The target was the polymerase beta nucleotidyltransferase domain-containing protein from Runella.

Target sequence: MQSLTTIIQYLENSLFFQTYNLEKIGIFGSVAREEDANDLDLLIDGDPSDFKKWIQFKEKIEADLAIKVDIMFEKYADPIILYRAKKDLIYATRH

Starting nanobody, numbered sequentially along the chain: QVQLQESGGGLVQAGGSLRVSCAASGRNVSNYDMAWFRQAPGKEREFLAAMTWDGRPKYGDSVRGRFTISRDYAKNSVDLQLDGLRPEDTAVYYCAAGFYRPSGFNPLELDYWGQGTQVTVSS

The two are predicted to dock like this:
């Protein structure tokens, strides 16, 4: 399992922000709490209409980090679950 | 095992309207989020709209008020009303379904797909 720091460095050193037109990628859940994790939970503030783009985004990270990625789109998130996720939230940001 | 069957596609003049319908059958289908996608020739499949298992509509940005989704729980069907159609709306329209997720609707997590229904908009 990659550490939180390694995951942030991976995301910030990749061309993800340009390729997927993102300003930030939110990390929450067990990875953000620096606990043992079975998956990487990501919060995305992006347009879900771009279905294939987000599949490619998810699969690239899964391949590179060898971990299942679960994406939560802020636009469609349950308000209670989103509130809970935000308590742990750590961002990788665009440079 | 969920099966999805789209219907209601066809040829329509620009500015016209169509209603596409997705009938769902199988185990526990009332607990599924249902969604509409489309794929135009030479383009990637795109998410249009979804109806959550508990009756909440969700729309992709590309539809912006032209398309309206509705659900009939008694028939386990979800309809997409297509208004103000333009030639660039010509595509195969696909129904998809996934078991509901407590964290909210996610268009990337749909398990079942229909065969699609062709919508052709002539100028």

Nothing was measured in the laboratory, so all structures and outcomes were computed predictions.

## Trial 1

Given the mutation of arginine 56 to glutamine in the binder's CDR2 loop, the variant was expected to roughly equal the starting design in binding. Neither could be placed reliably on the target, so the effect of removing this charge could not be traced to contacts. The starting design remained the current lead.

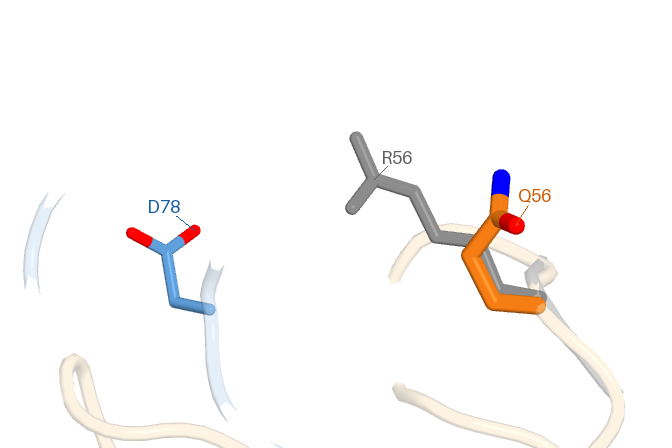
Arginine 56 to glutamine near target Asp78, with the old side chain in gray, the new one in orange and the target in blue. Here and below, any dashes link polar atoms that lie close in one sampled model; the text counts only contacts that most of the models share.

## Trial 2

With proline 102 to glutamate, glycine 104 to asparagine and proline 107 to phenylalanine, all in CDR3, the predicted interaction was undermined. Replacing prolines and a glycine can change a loop's preferred shape, but no dependable model of the complex was available to support this. The mutations were dropped.

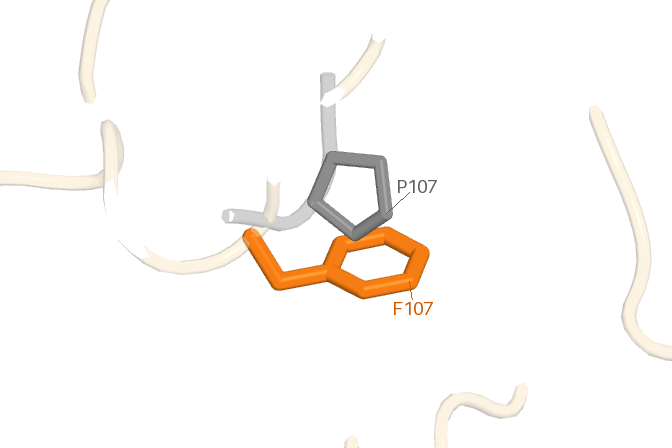
Proline 107 to phenylalanine, with the old binder overlaid on the new pose and no target residue close enough to draw.

## Trial 3

Tyrosine 59 to serine in CDR2, with glycine 104 to arginine and proline 107 to valine in CDR3, gave worse predicted binding than the current lead. The binding mode was again unresolved, so contacts offered no explanation. The starting design stayed in place.

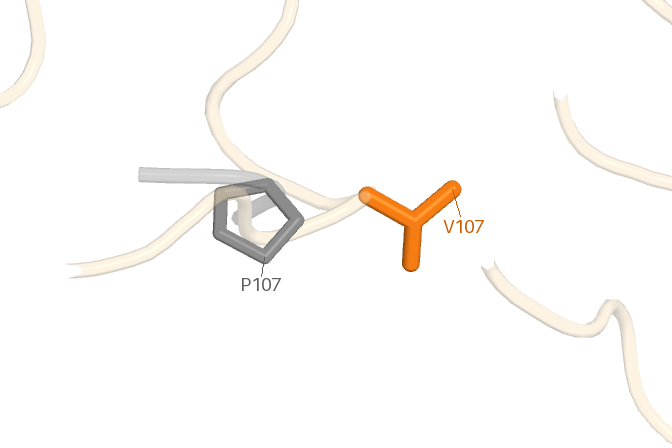
Proline 107 to valine, with the old binder superimposed on the new pose and no target residue within drawing range.

## Trial 4

A variant with lysine 58 to phenylalanine in CDR2, plus serine 103 to phenylalanine and leucine 108 to isoleucine in CDR3, was set against the current lead, and its predicted binding was superior. A defined interface emerged. Binder Phe103 packed against target Phe28, Asp41, Asp70, Met72 and Ile81 and formed a main-chain hydrogen bond with target Asp78. Binder Ile108 met the target's helical Phe51, Trp54 and Ile55, while binder Phe58 rested on target Tyr76.

Burying nonpolar side chains against these largely nonpolar surfaces probably helped, although no single mutation could be credited. This variant became the current lead.

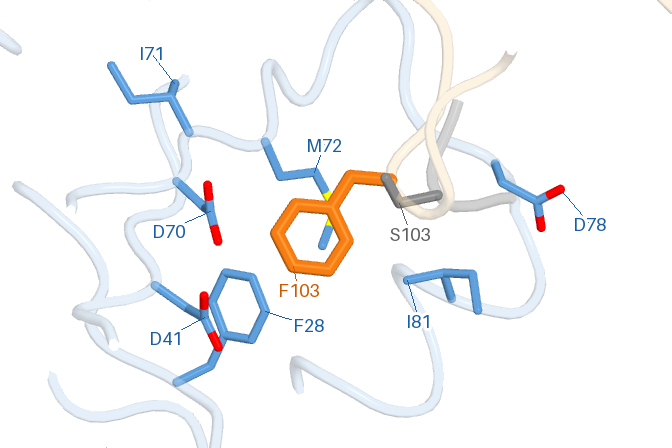
Serine 103 to phenylalanine among target Phe28, Asp41, Asp70, Met72, Asp78 and Ile81.

## Trial 5

Phenylalanine 58 to isoleucine in CDR2, with asparagine 106 to tyrosine and proline 107 to phenylalanine in CDR3, rendered the binder far less potent in the prediction. In the current lead, binder Phe58 contacted target Tyr76, binder Asn106 hydrogen-bonded to the backbone of target Ile71, and binder Pro107 lay against target Pro48, Phe51, Phe73 and Tyr76. The variant had no reliable placement and was discarded. Two added rings may have crowded this surface, but their effect was inseparable from the change at 58.

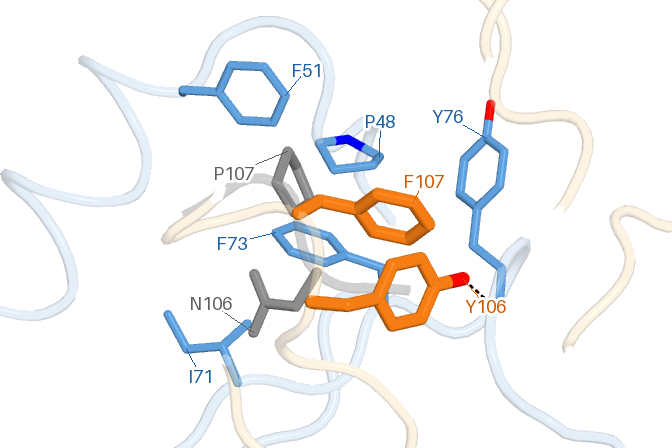
Asparagine 106 to tyrosine and proline 107 to phenylalanine beside target Pro48, Phe51, Ile71, Phe73 and Tyr76.

## Trial 6

For phenylalanine 58 to isoleucine with proline 107 to valine, the computed effect on binding was strongly unfavorable. Both original binder residues had touched target Tyr76, and the complex became uncertain without them. The mutation at 58, shared with trial 5, suggested that an aromatic ring mattered there, but it was never tested alone. The current lead was retained.

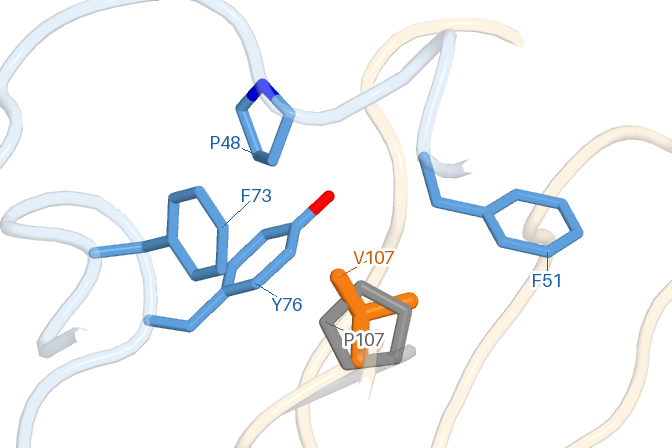
Proline 107 to valine facing target Pro48, Phe51, Phe73 and Tyr76.

## Trial 7

Given phenylalanine 103 to tyrosine in CDR3, the variant was expected to bind about as well as the current lead. The ring kept its contacts and gained a hydrogen bond to target Asp41. Elsewhere, binder Ile108 reached target Phe73, and binder framework residue Glu44 stopped packing on target Lys52. The new bond may only have repaid the cost of stripping water from the hydroxyl. Phenylalanine was kept.

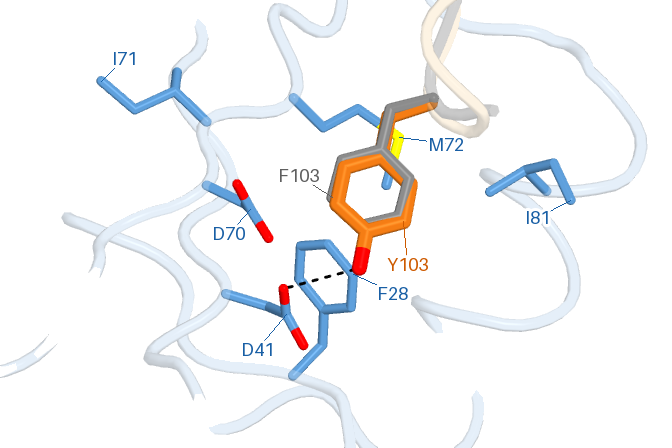
Phenylalanine 103 to tyrosine near target Phe28, Asp41, Asp70, Met72 and Ile81.

## Trial 8

Due to arginine 101 to leucine in CDR3, the modelled interaction was weakened. Binder Arg101 had formed a salt bridge with target Asp70, despite lying near the like-charged target Lys68. Leucine could not make that bridge, and the variant lacked a dependable pose. The attraction apparently outweighed the repulsion, and arginine stayed.

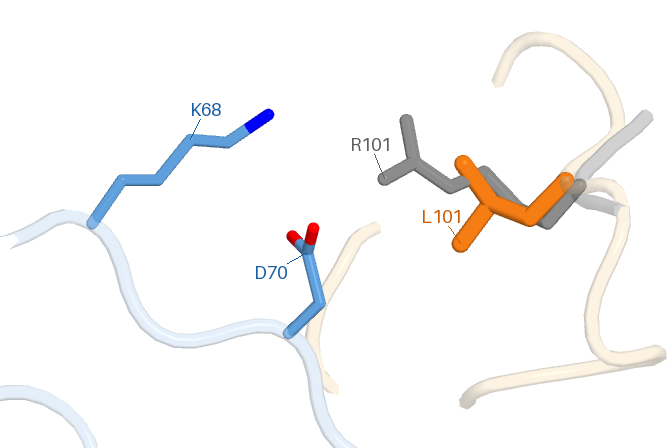
Arginine 101 to leucine next to target Lys68 and Asp70.

## Trial 9

Relative to the current lead, proline 107 to isoleucine in CDR3 gave better predicted binding. Isoleucine touched the same target residues as proline: Pro48, Phe51, Phe73 and Tyr76. Binder Ile108 gained contact with target Phe73, while binder Glu44 lost its packing and salt bridge with target Lys52. The larger, branched side chain plausibly filled this aromatic patch more completely. The mutation was carried forward.

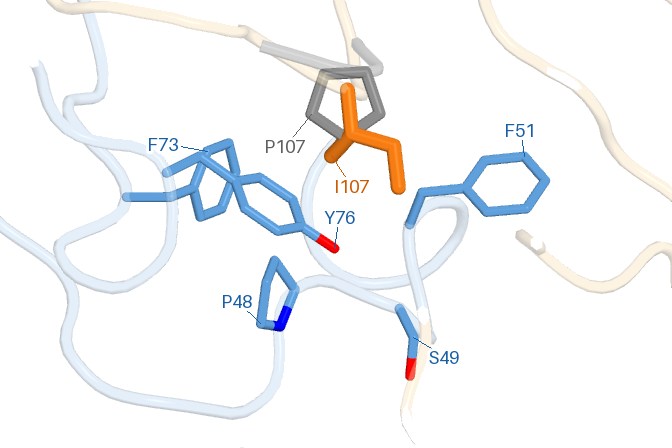
Proline 107 to isoleucine against target Pro48, Ser49, Phe51, Phe73 and Tyr76.

## Trial 10

When the asparagine 106 to isoleucine variant was compared with the current lead, its computed binding was far inferior. Binder Asn106, in CDR3, had packed on target Phe73 and hydrogen-bonded to the backbone of target Ile71. Isoleucine's side chain could not form that bond, and the pose became unreliable. Together with the tyrosine in trial 5, this suggested a need for a compact polar residue. Asparagine was retained.

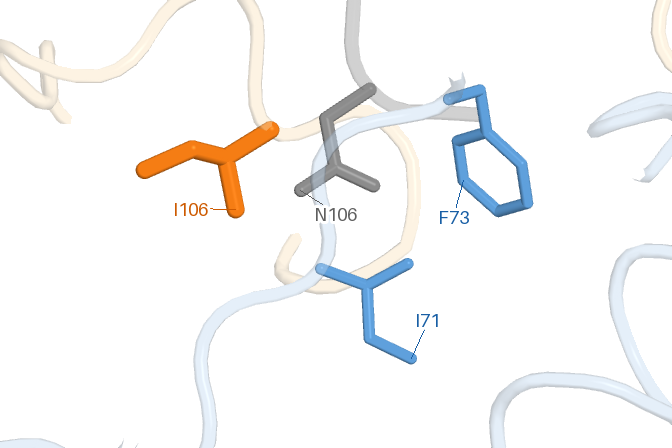
Asparagine 106 to isoleucine beside target Ile71 and Phe73.

## Trial 11

Arginine 56 to tyrosine in CDR2 made the binder much less potent by prediction. Binder Arg56 had donated a hydrogen bond to the backbone of target Ala77, and the variant could not be positioned with confidence. A rigid ring probably could not reproduce arginine's flexible reach. Glutamine, also flexible and polar, had been neutral in trial 1, though before any interface was defined. Arginine stayed.

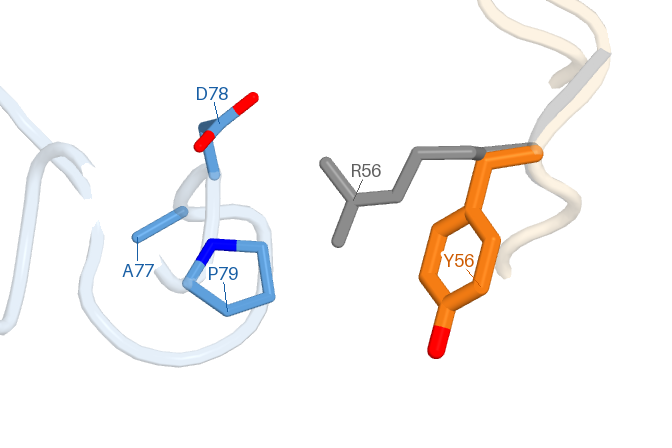
Arginine 56 to tyrosine near target Ala77, Asp78 and Pro79, with the variant overlaid on the earlier pose.

## Trial 12

Arginine 56 to valine in CDR2, with phenylalanine 103 to arginine and isoleucine 108 to valine in CDR3, had a very unfavorable predicted effect. No credible complex remained. The set removed the side chain bonded to target Ala77, replaced the ring against target Phe28 and Met72 with a charged group, and shortened the residue facing target Phe51, Trp54 and Ile55. Any of these could have contributed, and none was kept.

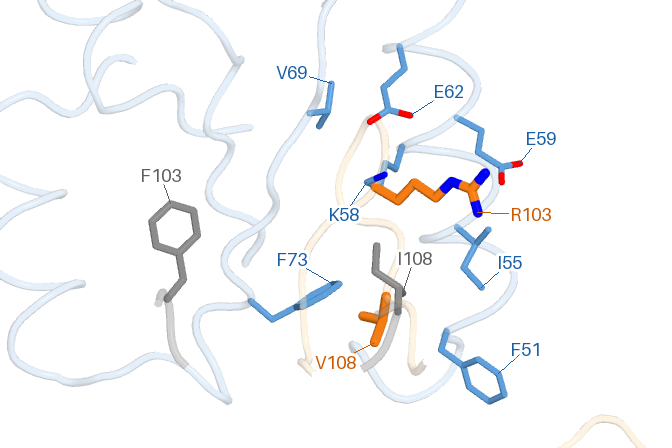
Phenylalanine 103 to arginine and isoleucine 108 to valine, overlaid on the earlier pose, with target residues including Phe51, Ile55, Lys58 and Phe73.

## Trial 13

Given phenylalanine 103 to leucine, the variant was expected to fall short of the current lead. Binder Leu103 still touched target Phe28 and Met72 but lost target Asp41, Asp70 and Ile81, along with the main-chain bond to Asp78. Because tyrosine had been tolerated, this CDR3 position appeared to need a ring's size and flatness as well as nonpolar character. Leucine was not adopted.

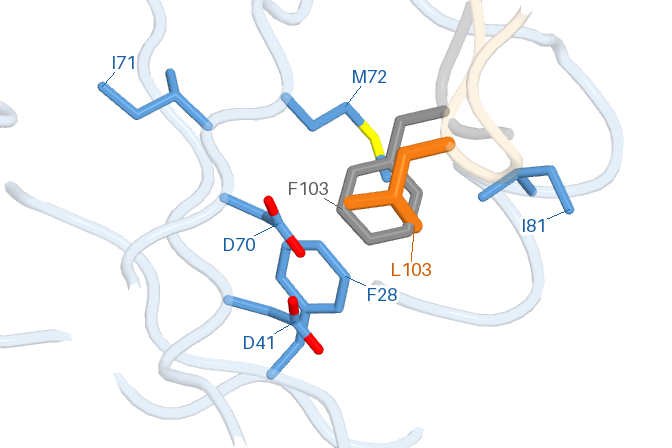
Phenylalanine 103 to leucine among target Phe28, Asp41, Asp70, Met72 and Ile81.

## Trial 14

Owing to aspartate 54 to asparagine and tyrosine 59 to phenylalanine, both in CDR2, the predicted interaction was reinforced. Binder position 54 had no persistent target contact before or after, and position 59 lost only a marginal one with target Lys75. The contacts did not explain the gain. Both mutations entered the current lead.

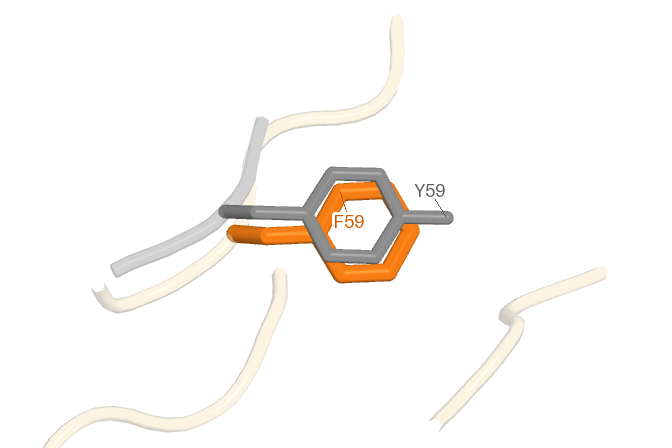
Tyrosine 59 to phenylalanine, with no target residue near enough to be shown.

## Trial 15

Against the current lead, arginine 56 to serine in CDR2 with phenylalanine 105 to serine in CDR3 gave far worse modelled binding. Binder Arg56 had bonded to target Ala77 and packed on target Pro79. Binder Phe105 had both packed on target Tyr76 and formed a main-chain hydrogen bond with it. Two serines probably covered too little of this target loop, and the pose was no longer well defined. Both mutations were dropped.

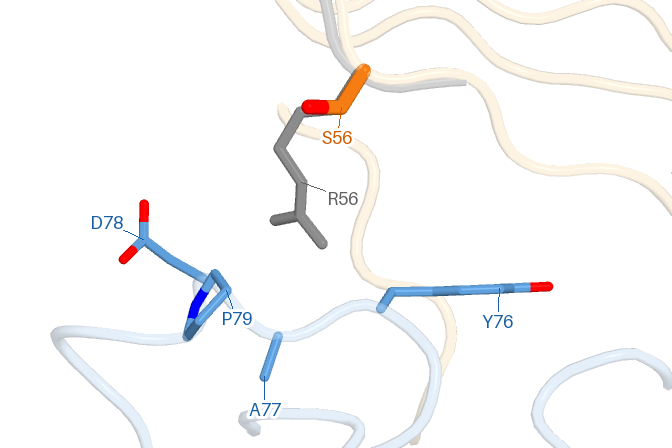
Arginine 56 to serine near target Tyr76, Ala77, Asp78 and Pro79, with the variant superimposed on the earlier pose.

## Trial 16

The tyrosine 100 to arginine variant was set against the current lead, and its predicted binding was superior. Neither side chain at this CDR3 position made lasting contact with the target. Binder Asn106 gained packing on target Phe73, while binder Phe103 lost target Ile81. An indirect effect on loop shape or charge was possible, but the contacts gave no clear reason. The mutation was carried forward.

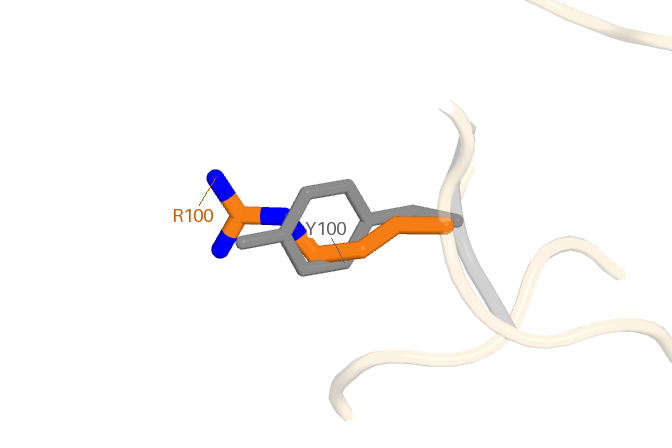
Tyrosine 100 to arginine, with no target residue close enough to appear.

## Trial 17

Glutamate 109 to leucine in CDR3 rendered the binder less potent in the model. Binder Glu109 had formed a salt bridge with target Lys58, whereas leucine found no stable partner. The contact between binder Arg56 and target Pro79 also disappeared, as did the bridge between binder Arg101 and target Asp70. The charge pair may therefore have helped seat the wider interface. Glutamate was retained.

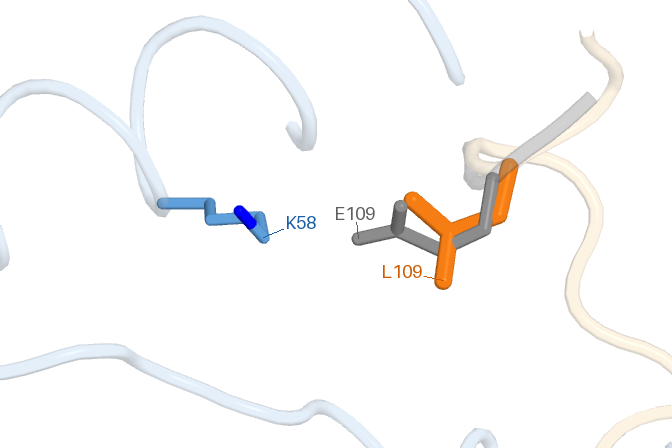
Glutamate 109 to leucine opposite target Lys58.

## Trial 18

For arginine 56 to isoleucine in CDR2 with phenylalanine 103 to glycine in CDR3, the computed effect was strongly unfavorable. Binder Ile56 only grazed target Asp78, where arginine had packed on target Pro79. Binder Gly103 kept the main-chain bond to target Asp78 but lost all the ring's packing, and binder Asn106 no longer packed on target Phe73. An emptied pocket was a likely contributor, although the mutations were not separated. The current lead was unchanged.

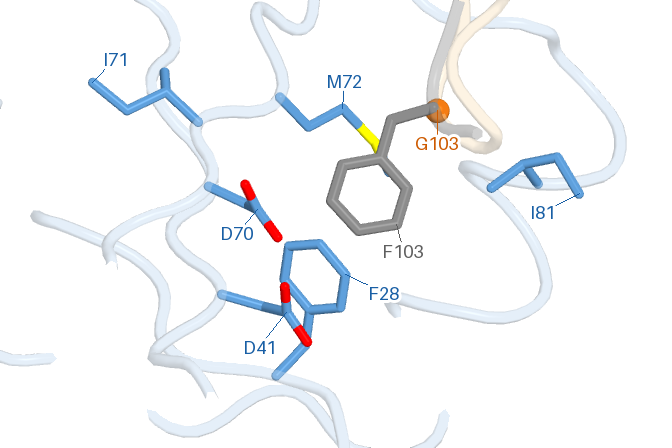
Phenylalanine 103 to glycine, with target Phe28, Asp41, Asp70, Met72 and Ile81.

## Trial 19

Given methionine 34 to phenylalanine in CDR1 and isoleucine 108 to leucine in CDR3, the variant was expected to fall far short of the current lead. Binder Leu108 kept target Phe51, Trp54 and Phe73 but lost Ile55 and Lys58. Binder Asn106 and Ile107 also lost packing on target Phe73 and Tyr76, respectively. Leucine's different branching may have fitted the helix less well. Position 34 had no steady target contact either way, but a ring there could have disturbed the nanobody's own packing. Neither mutation was kept.

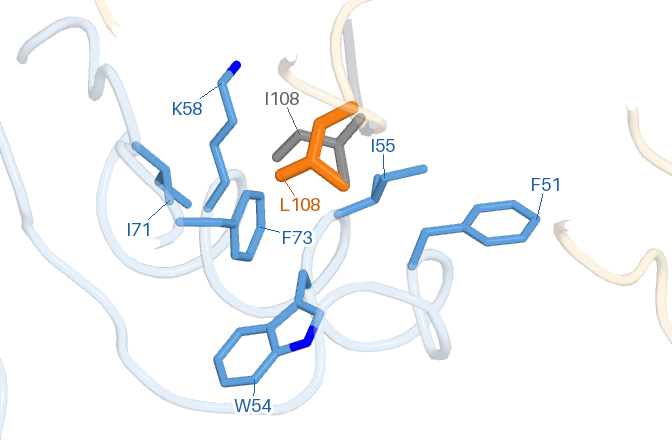
Isoleucine 108 to leucine against target Phe51, Trp54, Ile55, Lys58 and Phe73.

## Final design

The best design came from trial 16 and combined the mutations of trials 4, 9, 14 and 16. Its predicted binding was far better than that of the starting nanobody, and its interface was modelled with moderate confidence.

Final sequence: QVQLQESGGGLVQAGGSLRVSCAASGRNVSNYDMAWFRQAPGKEREFLAAMTWNGRPFFGDSVRGRFTISRDYAKNSVDLQLDGLRPEDTAVYYCAAGFRRPFGFNIIELDYWGQGTQVTVSS

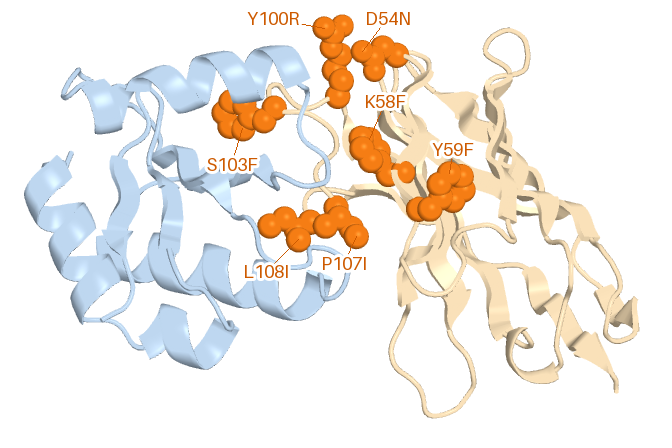
The final complex, with the target in pale blue, the binder in pale orange and side chains differing from the start as orange spheres.

## What the predictions favored

CDR3 carried most of the interface. The predictions favored phenylalanine or tyrosine at binder position 103, against target Phe28, Asp41, Asp70 and Met72. They favored isoleucine at 107, against target Pro48, Phe51, Phe73 and Tyr76, and, on less direct evidence, at 108, against the helix bearing target Phe51, Trp54 and Ile55. Binder Phe58 and Phe105 both packed on target Tyr76, though neither was tested alone.

Around this nonpolar core, the predictions favored specific polar partners: binder Asn106 for the backbone of target Ile71, binder Arg101 for target Asp70, and binder Glu109 for target Lys58. They also favored keeping binder Arg56 beside target Ala77 and Pro79. Binder Arg100 and the Asn54 and Phe59 pair improved predicted binding without steady target contacts.

The changes to avoid, by these predictions, were shrinking the ring at binder position 103 and replacing the polar residues at 56, 101, 106 or 109 with hydrophobic ones.